Q: The target is vitellogenin-1 (vit-1) from Caenorhabditis elegans, possibly a single domain of it: SVCKVQKNQIRTFDDVLYNTPLTTCYSLIAKDCSEEPTFAVLSKKTEKNSEEMIIKVIRGEQEIVAQLQNEEIRVKVDGKKILSEDYSAHQIERLGESDIVIELPEGEVRFDGYTIKTQLPSYSRKNQLCGLCGNNDDESTNEFYTSDNTETKDIEEFHRSYLLKNEECE

The starting binder is an antibody Fv, numbered sequentially along each chain: VH: EVQLVQSGAEVKKPGSSVKVSCKASGGTFSNYAISWVRQAPGQGLEWMGVIIPIWGTANYAQKFQGRVTITADESTSTAYMELSSLRSEDTAVYYCARGKYRGSYFDYWGQGTLVTVSS VL: NFMLTQPHSVSESPGKTVTISCTRSSGSIASYYVQWYQQRPGSAPTTVIYEDNQRPSGVPDRFSGSIDSSSNSASLTISGLKTEDEADYYCQSYDSSTHWVVFGGGTKLTVL

Which part of the target are we looking at?

A: A set of strands and neighbouring loops. There the target offers hydrophobic side chains such as L28, F39, L42 and I58, alongside charged ones such as K56, E63, D78 and K80. The starting antibody has no reliable placement on the target. All structures and outcomes here are computed, and none of these binders has been made or assayed.

Q: Does heavy-chain T28P+N31D give better predicted affinity than the starting design has?

A: No, it is predicted to be equally poor. A rigid proline and a negative charge in CDR-H1 still leave the antibody without a dependable pose, so the start remains the reference.

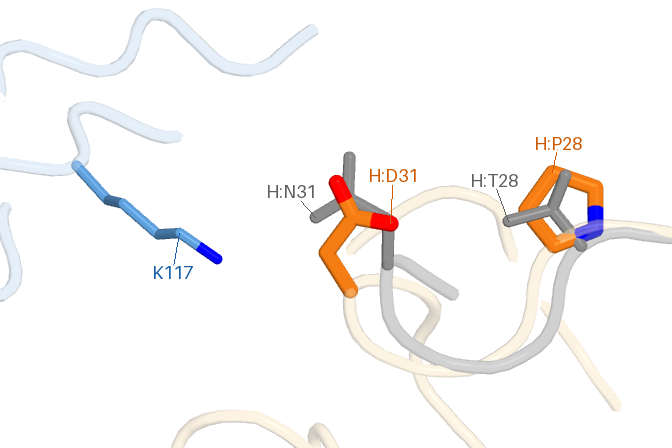
Heavy-chain T28P+N31D is shown near target K117, with the old binder laid onto the new pose, old side chains in gray, new ones in orange and target residues in blue. Dashes in these pictures mark polar contacts in a single prediction; the text counts only contacts that most of the models share.

Q: Imagine a mutant that differs from the start only by heavy-chain N31S+W55F. How does it compare?

A: Its expected affinity is comparably poor. Both side chains shrink, one in CDR-H1 and one in CDR-H2, but no trustworthy interface emerges and neither substitution is kept.

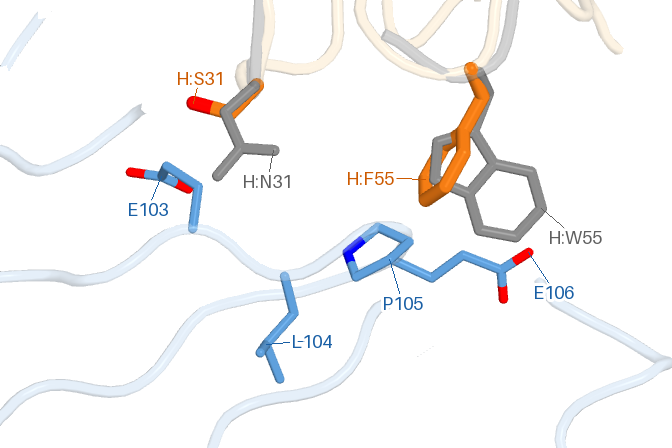
Heavy-chain N31S+W55F appears with target E103, L104, P105 and E106, the old binder overlaid on the new pose.

Q: With heavy-chain S30R+W55F, is the binder predicted to become less sticky?

A: No, it stays just as poor in the prediction. Pairing the phenylalanine with a long, positive arginine does not settle the antibody anywhere, so the start stands.

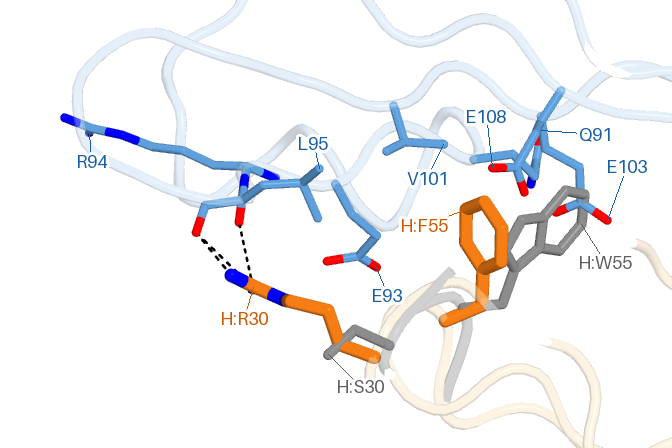
Heavy-chain S30R+W55F appears with target residues including E93, R94, L95 and E103, the old binder overlaid on the new pose.

Q: Should I worry that heavy-chain A33T+W55F harms binding?

A: No, it seems to leave the poor predicted binding as it is. Threonine adds a branched, polar side chain to CDR-H1, but the pose remains too uncertain to interpret, and the mutant is set aside.

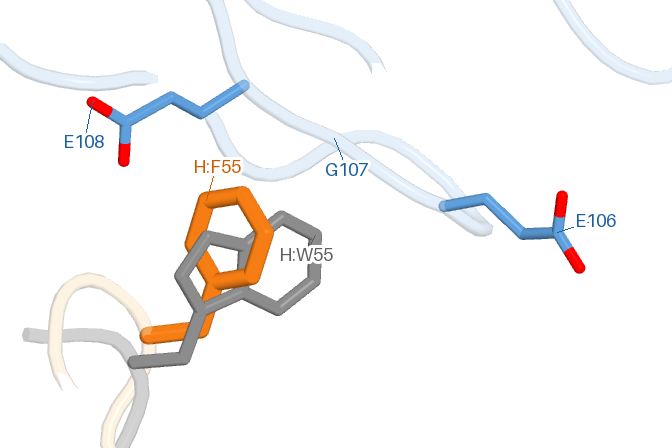
Heavy-chain W55F is drawn with target E106, G107 and E108, the old binder overlaid on the new pose.

Q: Is the antibody expected to bind better with heavy-chain S30D+W55F?

A: No, the prediction is about the same. A negative charge at heavy-chain position 30 defines an interface no better than a positive one does. The start is still the best design so far.

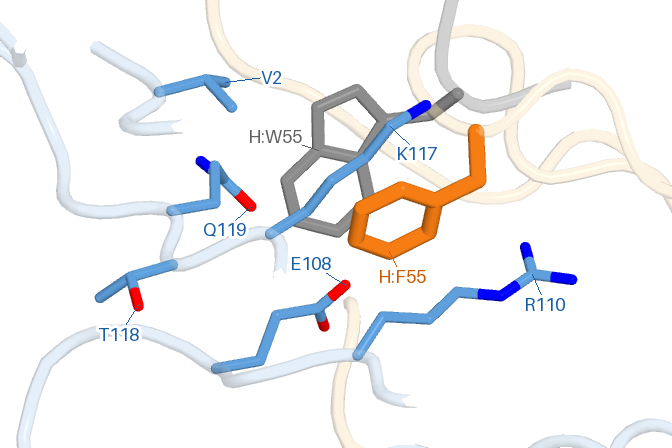
Heavy-chain W55F is drawn with target residues including E108, R110, K117 and Q119.

Q: Does heavy-chain T28I+N31D+W55F+Y108I set the design back?

A: No, predicted binding is far better, and the antibody now has a defined pose. Heavy-chain F55 lies against target P37, T38, F39 and I58, a largely nonpolar patch suited to a phenyl ring, while its backbone hydrogen-bonds to target K31. Heavy-chain D31 forms a salt bridge with target K56 and rests on target Y26.

Heavy-chain I28 only grazes target K165, and heavy-chain I108 makes no lasting contact. No single substitution can take the credit, and all four are carried forward.

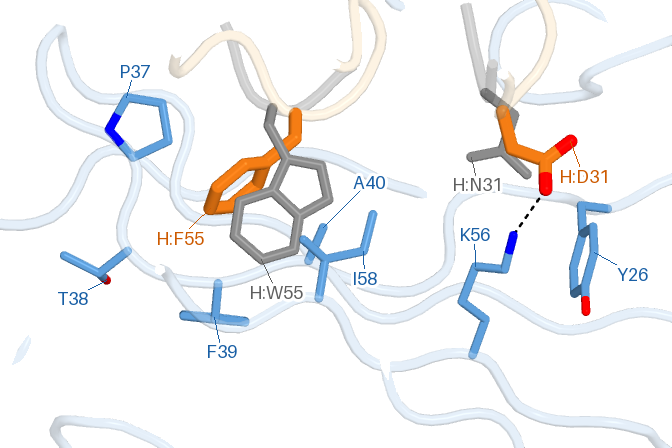
Heavy-chain N31D+W55F is shown with target Y26, P37, F39, K56 and I58, the old binder overlaid on the new pose.

Q: Does heavy-chain I28T+I108Y give better predicted affinity than the best design so far?

A: No, predicted affinity is far poorer. Restoring these two original residues loses the reliable pose, so heavy-chain N31D+W55F is not enough alone. At least one of the two positions matters, though their sparse contacts do not explain why. An effect on loop shape is one possibility. Both isoleucines stay.

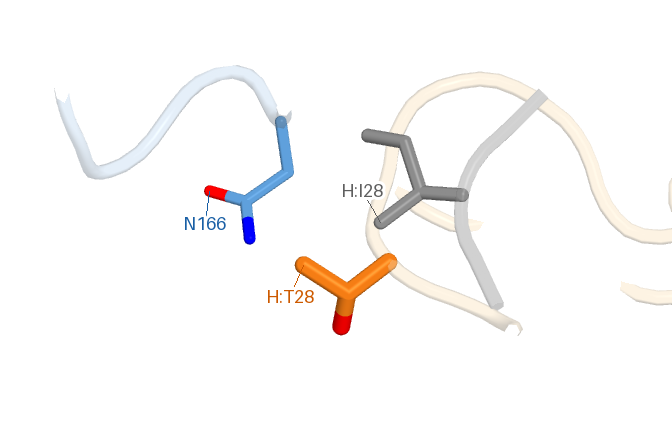
Heavy-chain I28T is shown beside target N166, the old binder overlaid on the new pose.

Q: Picture the best design so far with heavy-chain V50A+G99S+Y105A and light-chain Y32N. How does that compare?

A: Its computed affinity is much higher, and all four substitutions are kept. None of the three heavy-chain positions holds a steady contact before or after, and light-chain residue 32 merely brushes target K80 either way.

The contacts shift elsewhere. Heavy-chain D31 gains a backbone hydrogen bond to target K56 and contact with target L164, and heavy-chain I52 meets target I58. Meanwhile heavy-chain S30 loses its hydrogen bonds to target L164 and N166. The substitutions may let the loops seat differently, but their separate effects are unknown.

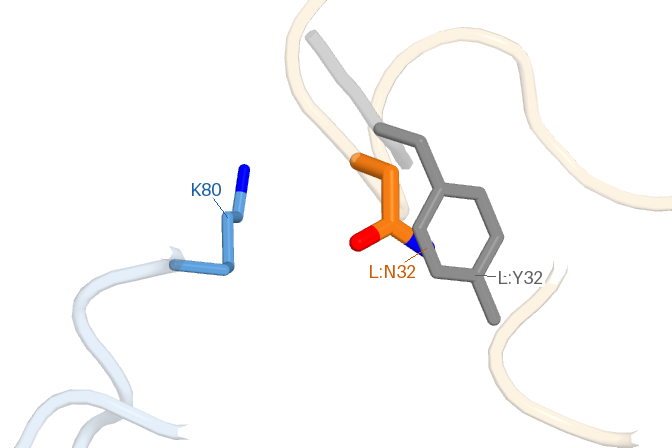
Light-chain Y32N is shown beside target K80.

Q: With heavy-chain D31E+I52R+K100Y, does the modelled binder become less sticky?

A: Yes, it is predicted to be far less sticky, and its placement becomes uncertain. Beforehand, heavy-chain D31 pairs with target K56, heavy-chain I52 lies against target I58 and E63, and heavy-chain K100 lightly touches target K56 and E63.

Glutamate keeps the charge but may reach too far, arginine brings charge and bulk next to a hydrophobic residue, and tyrosine replaces a flexible cation with a ring. Any of these could be responsible, and none is kept.

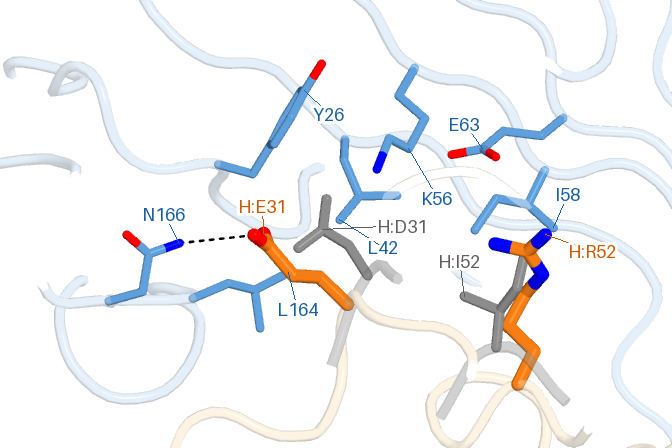
Heavy-chain D31E+I52R is drawn with target residues including Y26, K56, I58 and E63.

Q: Is there reason to worry about heavy-chain I28P+A58P+S104T?

A: No, it is predicted to enhance binding slightly. Heavy-chain I28 rests on target N166, whereas the proline reaches both N166 and E168. Heavy-chain S104 only skims target D78 and G79, whereas the threonine sits against G79. Heavy-chain position 58 has no steady contact in either form.

The backbone of heavy-chain G27 also gains a hydrogen bond to target E167, perhaps because proline stiffens the loop, and heavy-chain D31 regains target Y26. Against that, heavy-chain R102 loses its packing with target E63, as does light-chain H99 with target Q62. This mutant becomes the best design so far.

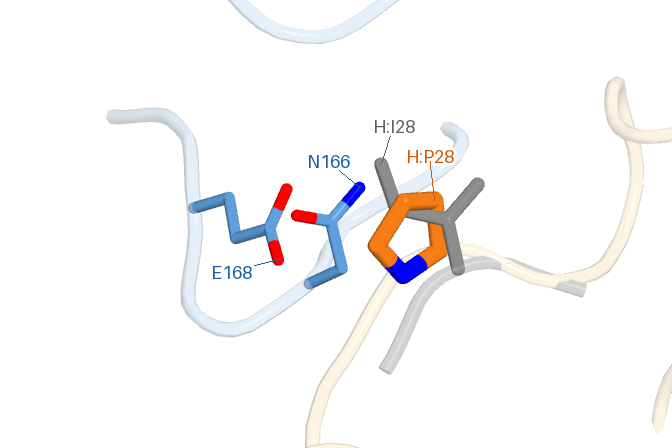
Heavy-chain I28P is shown with target N166 and E168.

Q: Is binding predicted to improve with heavy-chain I52M+T104S?

A: No, it is predicted to be about the same. Heavy-chain M52 keeps the isoleucine's contact with target I58 and adds target E63, suggesting that another hydrophobic side chain can serve here. Heavy-chain S104 gives up target G79 and just grazes D78. Other contacts appear, including heavy-chain Y101 against target K76, while heavy-chain T57 loses its hydrogen bond to the backbone of target P37. Neither substitution is adopted.

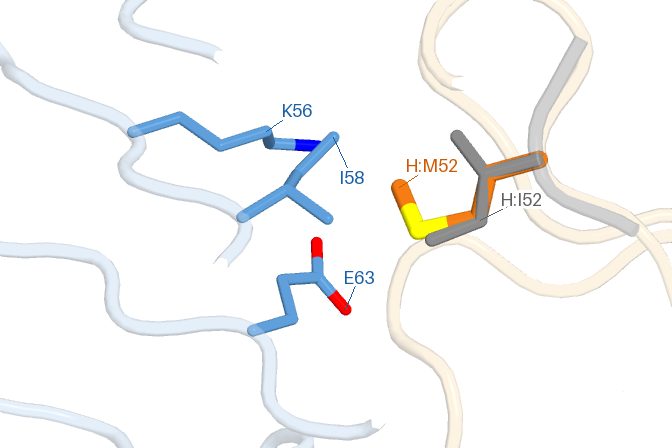
Heavy-chain I52M is shown with target K56, I58 and E63.

Q: Does heavy-chain F55W+R102H undermine what the best design so far does well?

A: Yes, predicted binding is weaker. Heavy-chain W55 keeps the phenylalanine's partners and adds target A40, but its neighbours lose out: heavy-chain I52, I54 and T57 part from target I58, L42 and P37, respectively. The larger ring may displace the rest of the loop.

Heavy-chain H102 keeps the backbone hydrogen bond to target E63 and leans on that residue, but lacks the arginine's contacts with target E61 and D78. A shorter, mostly neutral side chain may suit those acids less well. Either substitution could account for the decline, and both are dropped.

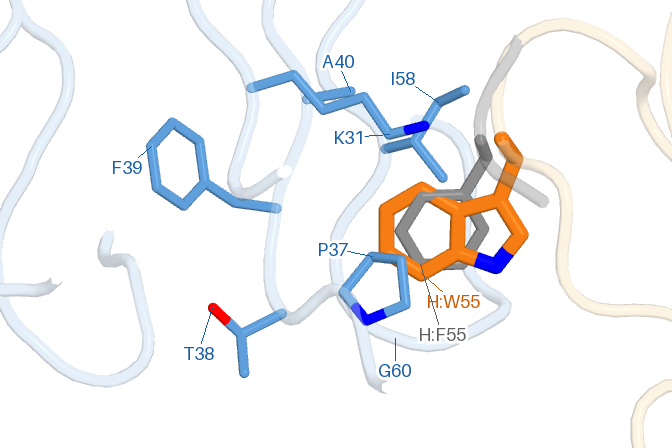
Heavy-chain F55W is drawn with target residues including K31, P37, F39, A40 and I58.

Q: Does heavy-chain G27H+F55Q give better computed affinity than the best design so far?

A: No, computed affinity is poorer. Heavy-chain Q55 hydrogen-bonds to the backbone of target P37 and touches target F39, A40 and I58, but the bond to target K31 and the contacts with T38 and G60 disappear. A polar amide probably covers this patch less well than a phenyl ring.

Heavy-chain H27 only brushes target N166 and E167, losing the glycine's backbone hydrogen bond, and nearby heavy-chain D31 loses target Y26 and its backbone bond to K56. With both loops disturbed, the cause cannot be assigned to one, and neither substitution is kept.

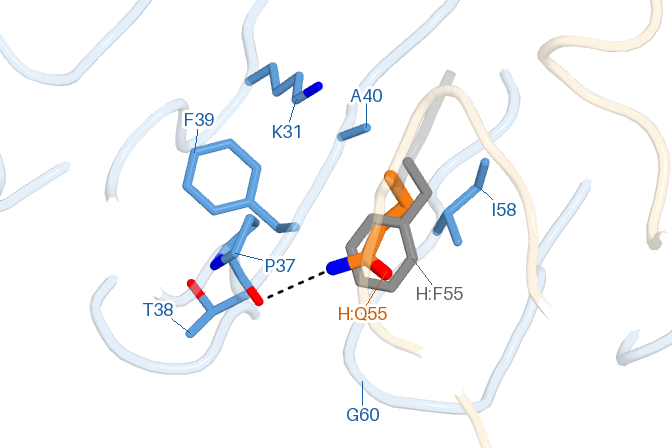
Heavy-chain F55Q is drawn with target residues including K31, P37, F39, A40 and I58.

Q: Suppose the only difference is heavy-chain A50S+T104S. How does that mutant compare?

A: Its predicted affinity is roughly unchanged. Heavy-chain position 50 makes no lasting contact as alanine or serine. Heavy-chain S104 again lets go of target G79, while heavy-chain Y101 reaches target K76 and heavy-chain R102 hydrogen-bonds to the backbone of target G60 and E61. CDR-H3 seems able to trade one contact for another, and the best design so far stays.

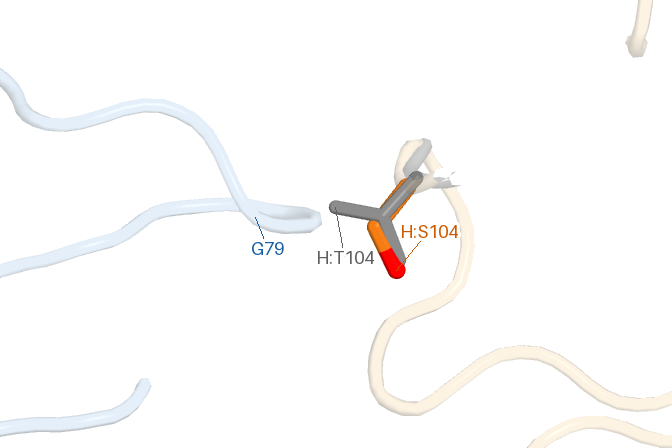
Heavy-chain T104S is shown beside target G79.

Q: Which design comes out best overall?

A: The one carrying heavy-chain T28P+N31D+V50A+W55F+A58P+G99S+S104T+Y105A+Y108I and light-chain Y32N. It has a confidently modelled interface and is predicted to bind far better than the start. Its sequence is: VH: EVQLVQSGAEVKKPGSSVKVSCKASGGPFSDYAISWVRQAPGQGLEWMGAIIPIFGTPNYAQKFQGRVTITADESTSTAYMELSSLRSEDTAVYYCARSKYRGTAFDIWGQGTLVTVSS VL: NFMLTQPHSVSESPGKTVTISCTRSSGSIASNYVQWYQQRPGSAPTTVIYEDNQRPSGVPDRFSGSIDSSSNSASLTISGLKTEDEADYYCQSYDSSTHWVVFGGGTKLTVL

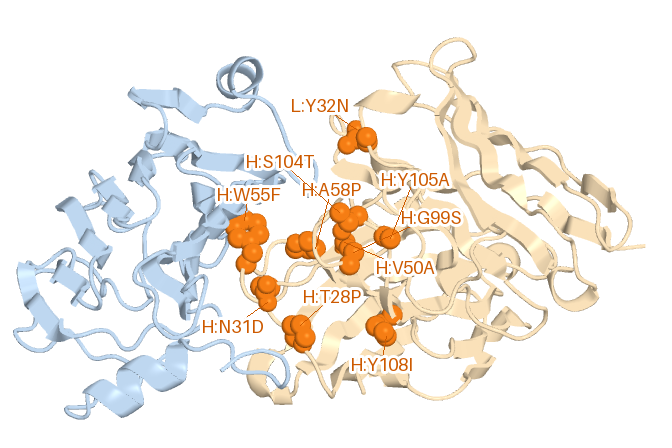
The whole final complex shows the target in pale blue and the binder in pale orange, with side chains that differ from the start as orange spheres.

Q: What does this target want from a binder?

A: The predictions favor a hydrophobic CDR-H2, with heavy-chain F55 on the patch around target F39, heavy-chain I54 on target L28 and L42, and isoleucine or methionine at heavy-chain 52 against target I58. In CDR-H1 they favor heavy-chain D31 paired with target K56, and heavy-chain G27 and P28 along the target loop from N166 to E168.

In CDR-H3, the ring of heavy-chain Y101 covers target E63, V65 and G79, positive heavy-chain R102 meets target E61 and D78, and heavy-chain G103 bonds backbone to backbone with target D78. Serine or threonine appears acceptable at heavy-chain 104. Light-chain A30, Y33, Y94 and H99 complete the interface around target K80, D78 and E61.

The predictions disfavor mutants with tryptophan or glutamine at heavy-chain 55, histidine at heavy-chain 27 or 102, or heavy-chain D31E+I52R+K100Y, though each warning rests on combined substitutions. They also favor keeping heavy-chain I108 and small residues at heavy-chain 50, 99 and 105, which accompany the largest gains despite making no steady contact with the target.